Scientist: An arginine on a helix, flanked by a leucine and a lysine, marks this site on a helix-turn-helix protein from Hyphomicrobiales. The binder is an antibody Fv, numbered sequentially along each chain.

Target: MTPDQFASATLELQERGIIISGHGWRSDLAGKMGWSLQTVKNFEKGGTSRVETDYAIAALLSGVPPYPHQ

Starting design: VH: QVQLVQSGAEVKKPGASVKVSCKGSGYDFDKGAIHWVRQAPGQRLEWIGEIQNYNRNTRYNQKFKGRVTLTVDISASTAYMELSSLRSEDTAVYYCARYKVKTRALDIWGQGTLVTVSS VL: DVVMTQSPLSLPVTPGEPASISCRSSQSLVDDFGDIFLNWYLQKPGQSPQLLIYGASNRASGVPDRFSGSGSGTDFTLKISRVEAEDVGVYYCMQNMDFPYTFGQGTKVEIK

Predicted starting complex, target first:
């Protein structure tokens, strides 16, 4: 996804209340995805070509939990 | 045209409850949040709480300690604030406002609802 | 709670003259990413508050360019380059960084 697509997706996550809005939204997203804060910043700046990120964001928007480890 | 229209003024006695409605139009009401703010006569604006319309999650100002309940009826595009155990110091104009995530601000406000609590 | 302090609390102005309103917060309103959690509202006589400025310096849609916001950290300023009669009312700063969200006392701008 492009930087603009990532920005739009993160706004939608906040509008749905899936992540907190305003102060701390990056930390909340990073925690839910298992990403570093720097990863969120990198996606804001340059996006990502990895299709895995597209699927992960789509799952989060749909309320699909991570694959269970147990 | 985006707007929020609130229910009319109310007069209550101490110990009663009041429920104020806030009907949204002109935008996708099932997303975003509605915040509630009050203004007592001659006083500053005071934040009461918020409700996330999509998932119904709420956050309240602890000053109200379980006296406030925020709800939403998506099919009616209407948010509600109920304040119980009313006291004379609850006399105020109560506003609903739309929170816009992109600006992180309350960009559209209802006209206000005067709630008067008198013995 | 974050305390918001405005000055002056009353500001009589002559039309066409500049006006300046100060807002100070008891803690920083800037996060580690440079986002600023300070908004300005105008409440005209008999009306609901209306958004003027968000993120300390961004004008809301439809707000004239005579309004400008500045500041960072704990000190913020709203300026009106040339006050018009329609600008009378009470101006509030608001922080939306920490719960509960809090407002300043208000600054009443009126024509003298």
């Amino acid at each position: 996804m492009t930087p603009d697509q990532f920005a739009s997706a993160t706004l939608e996550l906040q509008e749905r209340g899936i992540i907190i809005s305003g102060h701390g939204w990056r930390s909340d997203l990073a925690g839910k995805m298992g990403w570093s804060l720097q990863t969120v910043k990198n996606f804001e700046k340059g996006g990502t070509s990895r299709v895995e990120t597209d699927y992960a964001i789509a799952a989060l928007l749909s309320g699909v939990p991570p694959y269970p480890h147990q | 045209q985006v707007q929020l229209v609130q229910s009319g003024a109310e007069v209550k006695k101490p110990g009663a409850s009041v429920k104020v409605s806030c009907k949204g139009s002109g935008y996708d009401f099932d997303k975003g949040a509605i915040h509630w703010v009050r203004q007592a006569p001659g006083q500053r604006l005071e934040w009461i709480g918020e409700i996330q319309n999509y998932n119904r999650n709420t956050r309240y100002n602890q000053k109200f300690k379980g006296r406030v309940t925020l709800t939403v009826d998506i099919s009616a595009s209407t948010a509600y604030m109920e304040l119980s155990s009313l006291r004379s110091e609850d006399t105020a104009v109560y506003y609903c406002a739309r929170y816009k995530v992109k600006t992180r601000a309350l960009d559209i406000w209802g006209q206000g609802t005067l709630v008067t609590v008198s013995s | 709670d974050v305390v918001m302090t405005q000055s002056p609390l009353s500001l009589p102005v002559t039309p066409g003259e500049p006006a300046s309103i100060s807002c100070r917060s008891s803690q920083s309103l800037v996060d580690d990413f440079g986002d600023i959690f300070l908004n300005w509202y105008l409440q005209k006589p008999g009306q609901s508050p209306q958004l003027l400025i968000y993120g300390a310096s961004n004008r809301a849609s439809g707000v004239p360019d005579r309004f400008s916001g500045s500041g960072s950290g704990t000190d913020f300023t709203l300026k009106i380059s040339r006050v018009e009669a329609e600008d009378v009312g009470v101006y509030y700063c608001m922080q939306n960084m920490d719960f509960p969200y809090t407002f300043g006392q208000g600054t009443k701008v009126e024509i003298k």

Colleague: That arginine is target R26. All the structures and binding effects here are computed, not measured.

Scientist: Is light-chain F33M/F37Q worth synthesizing for tighter binding?

Colleague: No, it is predicted to bind far worse. Light-chain F33 in CDR-L1 rests against target R26, L37 and K41, while light-chain F37 covers target G22 and H23. Without both rings there is no reliable bound structure, so the loss can't be assigned to either.

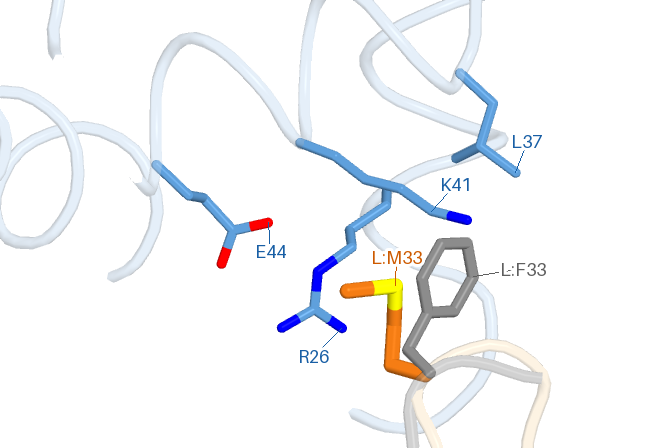
Light-chain F33M, old side chain gray and new orange, with target R26, L37, K41 and E44 in blue. The close-ups each come from a single predicted structure, whose polar contacts are dashed; the discussion ignores those that don't recur across predictions.

Scientist: Is heavy-chain Y99F with light-chain D35S an upgrade or a downgrade?

Colleague: A predicted downgrade. Light-chain D35 forms a salt bridge with target R26 that serine cannot replace. Heavy-chain 99 in CDR-H3 only grazes the target either way. The lost bridge seems the likelier cause, despite a new hydrogen bond from heavy-chain R104 to target Q14.

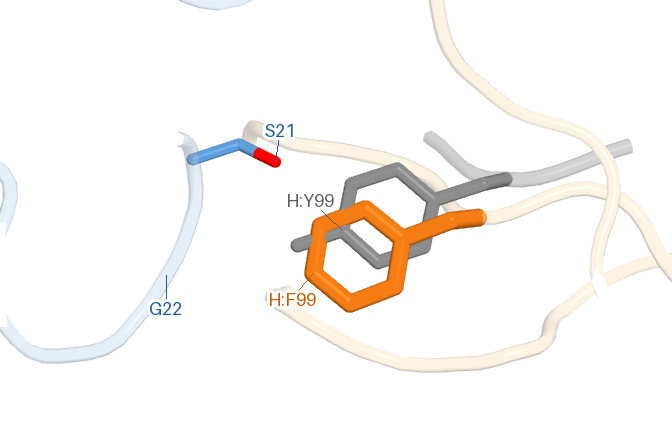
Heavy-chain Y99F with target S21 and G22.

Scientist: Does heavy-chain Q52K with light-chain F33Q damage binding?

Colleague: It does; modelled binding suffers. The CDR-H2 lysine sits more closely against target G17, but the light-chain glutamine loses target L37 while keeping R26 and K41. Either lost hydrophobic contact or added positive charge could be responsible.

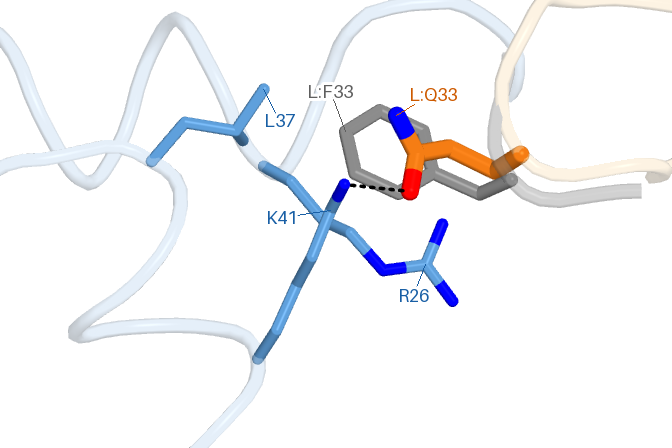
Light-chain F33Q with target R26, L37 and K41.

Scientist: Is heavy-chain Q52N with light-chain D98Y worth making?

Colleague: Likely yes: predicted binding is far better, and this becomes the current lead. Heavy-chain Q52 only brushes target Q14 and G17, whereas the shorter asparagine hydrogen-bonds to the backbone of target E15. Light-chain 98 in CDR-L3 skims target H23 before and after. The new bond is a plausible explanation, though the changes come together.

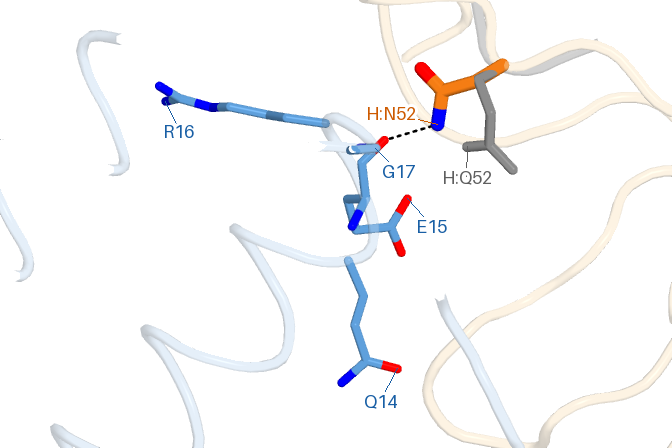
Heavy-chain Q52N with target Q14, E15, R16 and G17.

Scientist: Upgrade or downgrade: heavy-chain V101F with light-chain D35K?

Colleague: A large predicted downgrade. In the current lead, heavy-chain V101 fits against target L11, Q14 and E15, and light-chain D35 pairs with target R26. The variant cannot be placed with confidence, so crowding by the ring and repulsion by the lysine are only inferences.

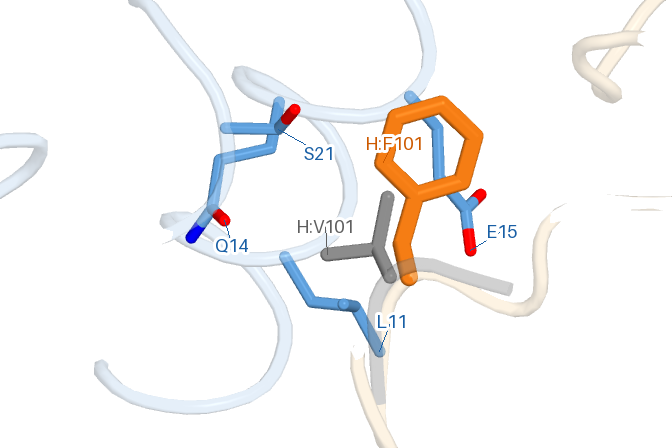
Heavy-chain V101F with target L11, Q14, E15 and S21.

Scientist: Does light-chain F33D/I36T hurt binding?

Colleague: It doesn't; predicted binding is stable, and the current lead stays. The aspartate gives up target L37 but forms salt bridges with R26 and K41, while light-chain D31 gains a hydrogen bond to target H23. Charge pairing seems to compensate for the ring. Light-chain 36 makes no lasting contact in either form.

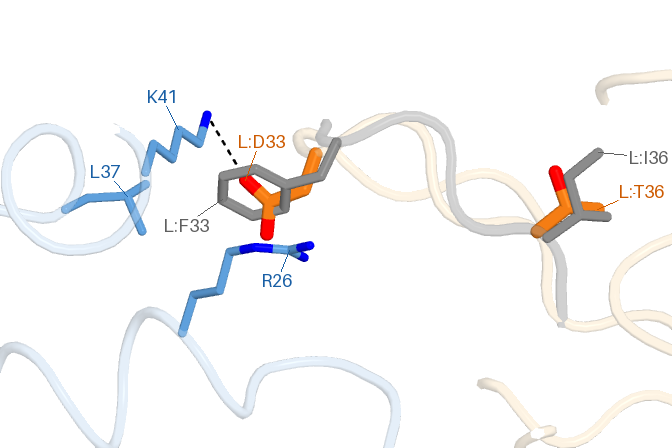
Light-chain F33D/I36T with target R26, L37 and K41.

Scientist: Would heavy-chain Y54Q with light-chain Y98N merit synthesis?

Colleague: No, it is expected to bind far worse. Heavy-chain 54 still lies against target R16, but glutamine lacks the aromatic face that suits an arginine. Light-chain 98 loses its faint touch on target H23, and heavy-chain K31 loses packing against target E12. Either change could contribute.

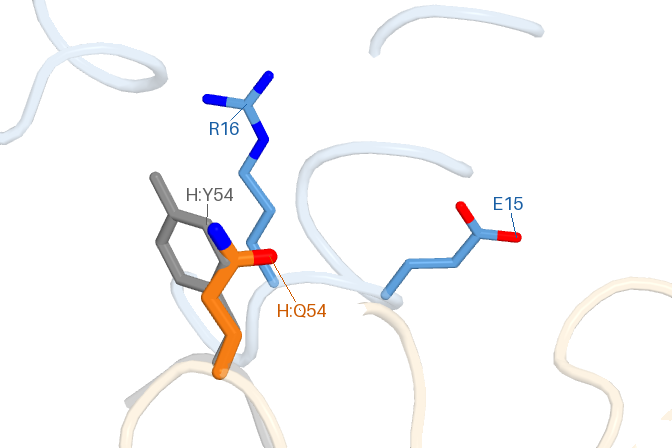
Heavy-chain Y54Q with target E15 and R16.

Scientist: Is heavy-chain N52E with light-chain F33Y a move up or down?

Colleague: Far down, by prediction. The light-chain tyrosine keeps the phenylalanine's contacts. The glutamate loses the bond to the target E15 backbone, and heavy-chain K31 again loses packing on target E12. Glutamate's side chain cannot donate a hydrogen bond as asparagine's can, which may explain the drop.

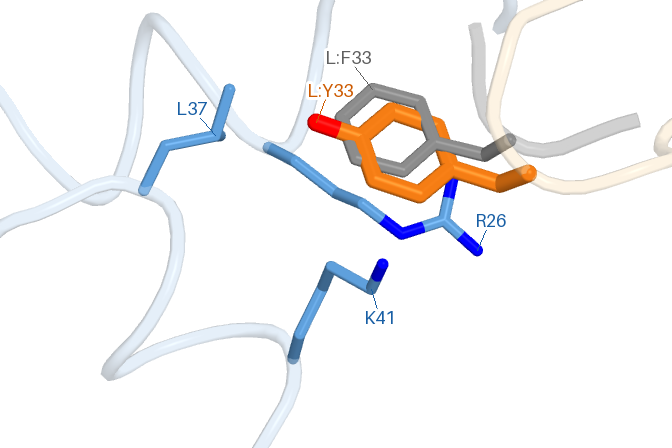
Light-chain F33Y with target R26, L37 and K41.

Scientist: Assess whether heavy-chain N52Q/R104Y damages binding.

Colleague: It does; predicted binding weakens. The CDR-H3 tyrosine keeps contact with target G22 and removes a positive charge near target R26, and heavy-chain Y99 gains a hydrogen bond to target S21. But the glutamine trades the target E15 backbone bond for contact with G17, and heavy-chain K31 comes near the like-charged target R16. Those costs apparently dominate.

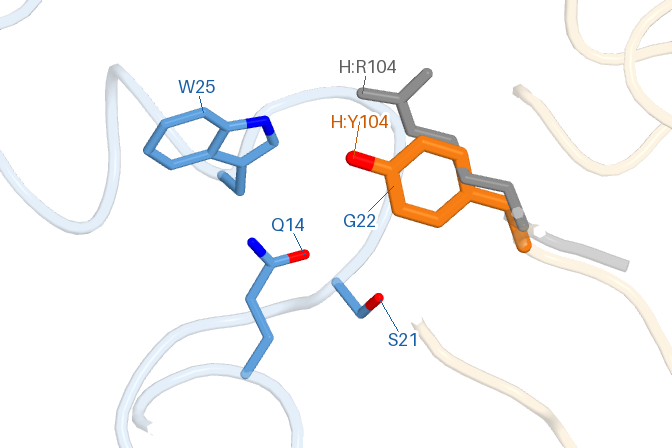
Heavy-chain R104Y with target Q14, S21, G22 and W25.

Scientist: Is heavy-chain N57S with light-chain D31S worth synthesizing?

Colleague: Probably not; computed binding looks unchanged, so neither is kept. Heavy-chain N57 only grazes target G17, and light-chain D31 grazes target H23 and R26. The serines retain just the touch on H23, so little seems to be at stake.

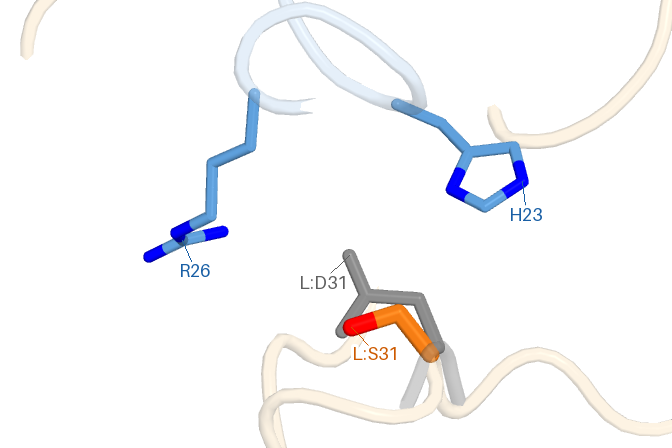
Light-chain D31S with target H23 and R26.

Scientist: Is heavy-chain K31Q with light-chain D31H an upgrade or a downgrade?

Colleague: A large downgrade in the predictions. Heavy-chain K31 in CDR-H1 lies along target E12 and E15, forming a salt bridge with E12. Neutral glutamine loses the bridge and hardly reaches either. The light-chain histidine keeps the same marginal contacts, making the lost lysine the likelier cause.

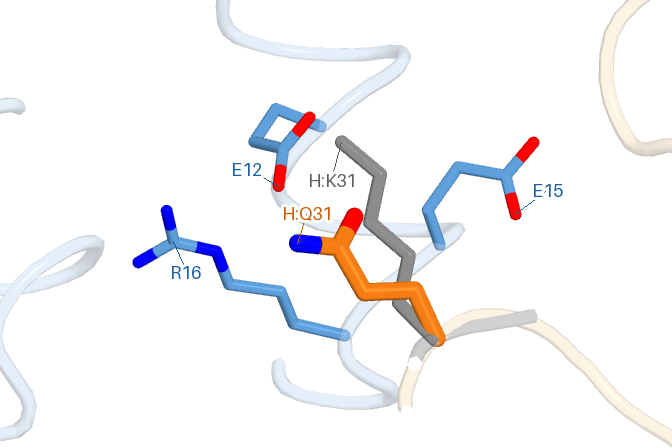
Heavy-chain K31Q with target E12, E15 and R16.

Scientist: Does heavy-chain N53L/T103I harm binding?

Colleague: It doesn't; predicted binding improves, and this becomes the current lead. Both changes swap polar side chains for hydrophobic ones, in CDR-H2 and CDR-H3. Neither position holds a consistent target contact before or after, so the contacts don't explain this step.

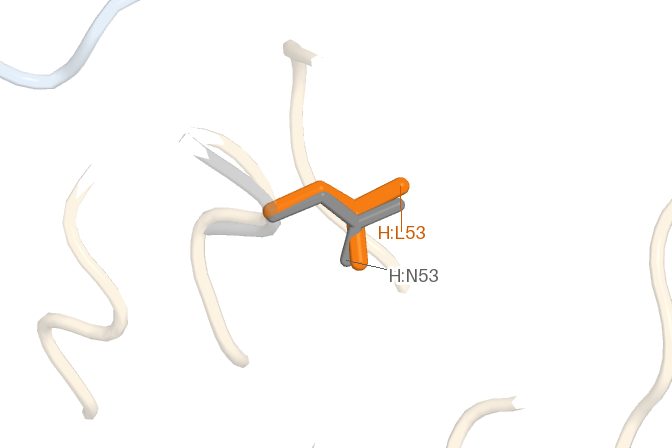
Heavy-chain N53L, with no target residue near enough to draw.

Scientist: Is heavy-chain G32Y with light-chain F37Y worth making?

Colleague: No, it is predicted to bind worse. The light-chain tyrosine adds a hydrogen bond to the target H23 backbone, and CDR-H3 gains some packing. However, heavy-chain 32 loses its backbone bonds to target E15, and neighbouring heavy-chain K31 loses its packing and salt bridge. Bulk in place of glycine may push that loop off the helix.

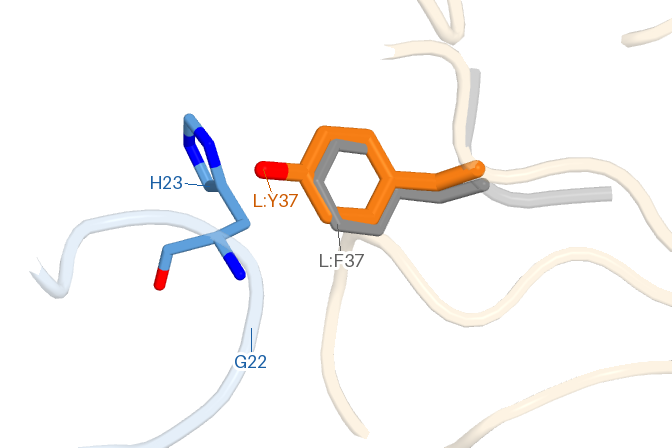
Light-chain F37Y with target G22 and H23.

Scientist: Upgrade or downgrade: heavy-chain N52E/R104L?

Colleague: A steep computed downgrade. Glutamate again forfeits the target E15 backbone bond, and leucine scarcely reaches target G22. Heavy-chain N55 and Y99 also lose packing on target G17 and S21, respectively. Both steps with this glutamate fare very poorly, suggesting that an acid is unwelcome there.

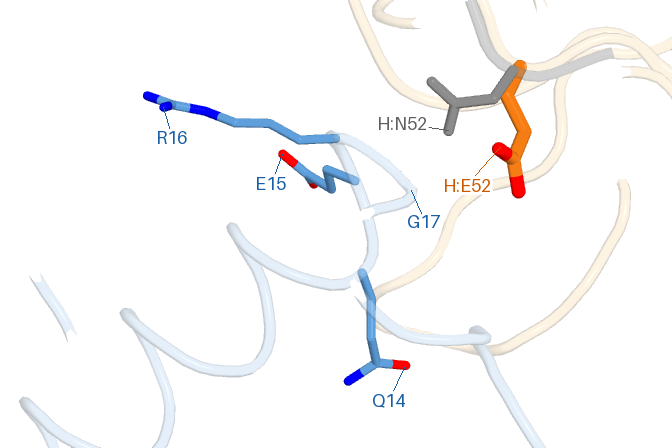
Heavy-chain N52E with target Q14, E15, R16 and G17.

Scientist: Does heavy-chain N55Q with light-chain Y98V damage binding?

Colleague: It doesn't; modelled binding holds level, and the current lead stays. Heavy-chain 55 exchanges hydrogen bonds to the target R16 and G17 backbone for packing on R16, G17 and I18, while heavy-chain N57 picks up a bond to that G17 backbone. The valine loses the faint contact with target H23, which suggests light-chain Y98 is dispensable.

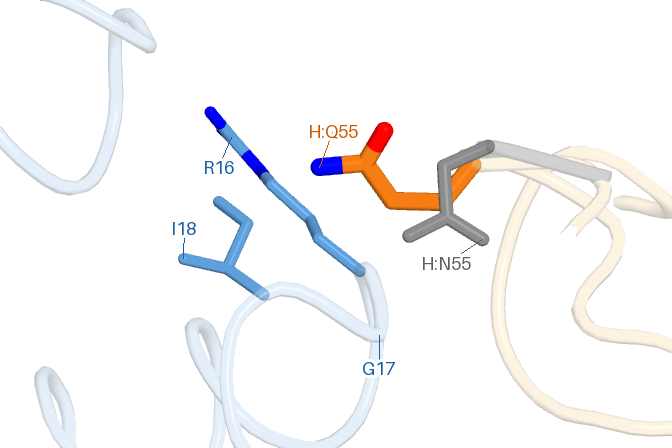
Heavy-chain N55Q with target R16, G17 and I18.

Scientist: Would heavy-chain Y54L with light-chain M97V be worth synthesizing?

Colleague: No, expected binding is far worse. The leucine still meets target R16 and the valine still meets target H23, but heavy-chain N55 loses its bond to target R16 and packing on G17, and heavy-chain Y99 loses packing on target S21. The smaller side chains may support the surrounding fit less well.

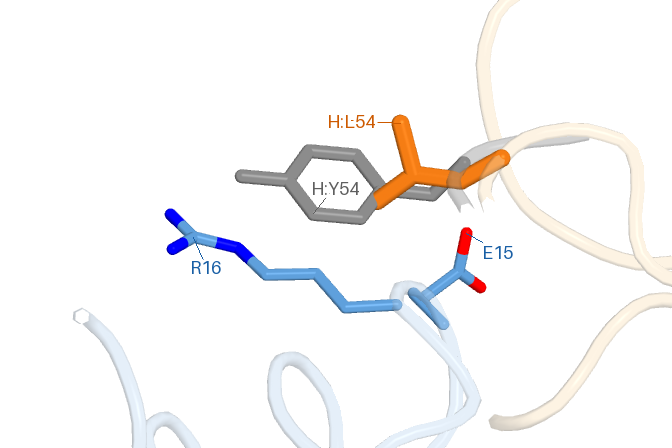
Heavy-chain Y54L with target E15 and R16.

Scientist: Is heavy-chain N52Q with light-chain F33D an upgrade or a downgrade?

Colleague: A predicted downgrade. The aspartate again trades target L37 for salt bridges to R26 and K41, while the glutamate loses the target E15 backbone bond. Since light-chain F33D is tolerated in an earlier pairing, suspicion falls on heavy-chain N52Q.

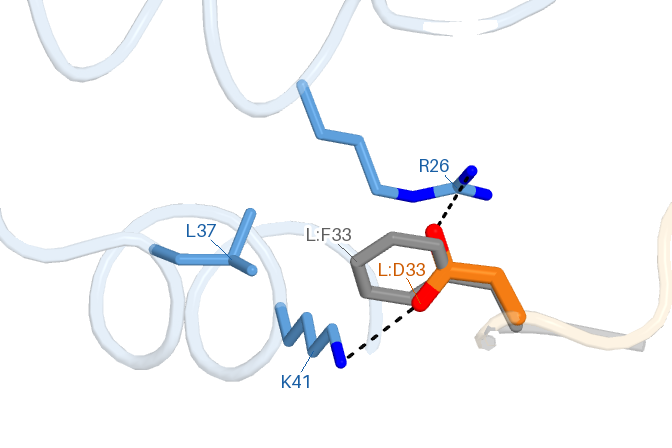
Light-chain F33D with target R26, L37 and K41.

Scientist: Which design comes out best overall?

Colleague: The one carrying heavy-chain Q52N/N53L/T103I and light-chain D98Y. It is predicted to bind far better than the start, with a confidently modelled interface.

Final design: VH: QVQLVQSGAEVKKPGASVKVSCKGSGYDFDKGAIHWVRQAPGQRLEWIGEINLYNRNTRYNQKFKGRVTLTVDISASTAYMELSSLRSEDTAVYYCARYKVKIRALDIWGQGTLVTVSS VL: DVVMTQSPLSLPVTPGEPASISCRSSQSLVDDFGDIFLNWYLQKPGQSPQLLIYGASNRASGVPDRFSGSGSGTDFTLKISRVEAEDVGVYYCMQNMYFPYTFGQGTKVEIK

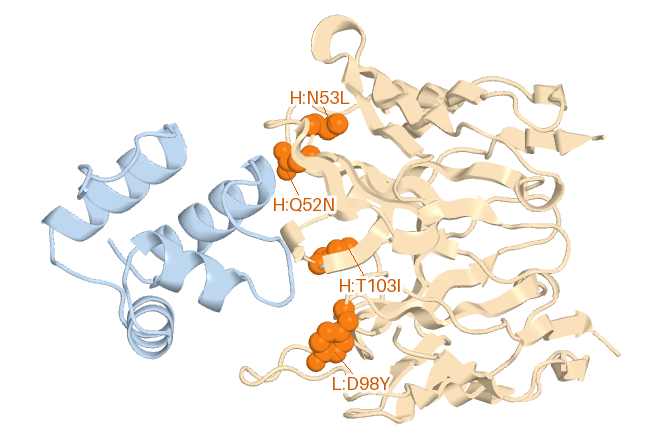
The final complex, target pale blue and binder pale orange, with side chains that differ from the start as orange spheres.

Scientist: So what does this target want from a binder?

Colleague: Along target E12 to G17, the predictions favor a heavy-chain lysine at 31 for the salt bridge, glycine at 32 and asparagine at 52 for bonds to target E15, and tyrosine at 54 against target R16. They also favor a compact valine at heavy-chain 101 and, for unclear reasons, the hydrophobic pair at heavy-chain 53 and 103.

Around target H23 and R26, they favor an acid at light-chain 35, with light-chain F37 and M97 and heavy-chain R104 covering the target's G22 and H23 loop. Light-chain 33 appears to accept a ring or an acid.

The changes are all paired, so each preference is an inference. The predictions argue against lengthening or charging heavy-chain 52, adding bulk at heavy-chain 32 or 101, removing the ring at heavy-chain 54, and giving up the salt bridges to target E12 and R26.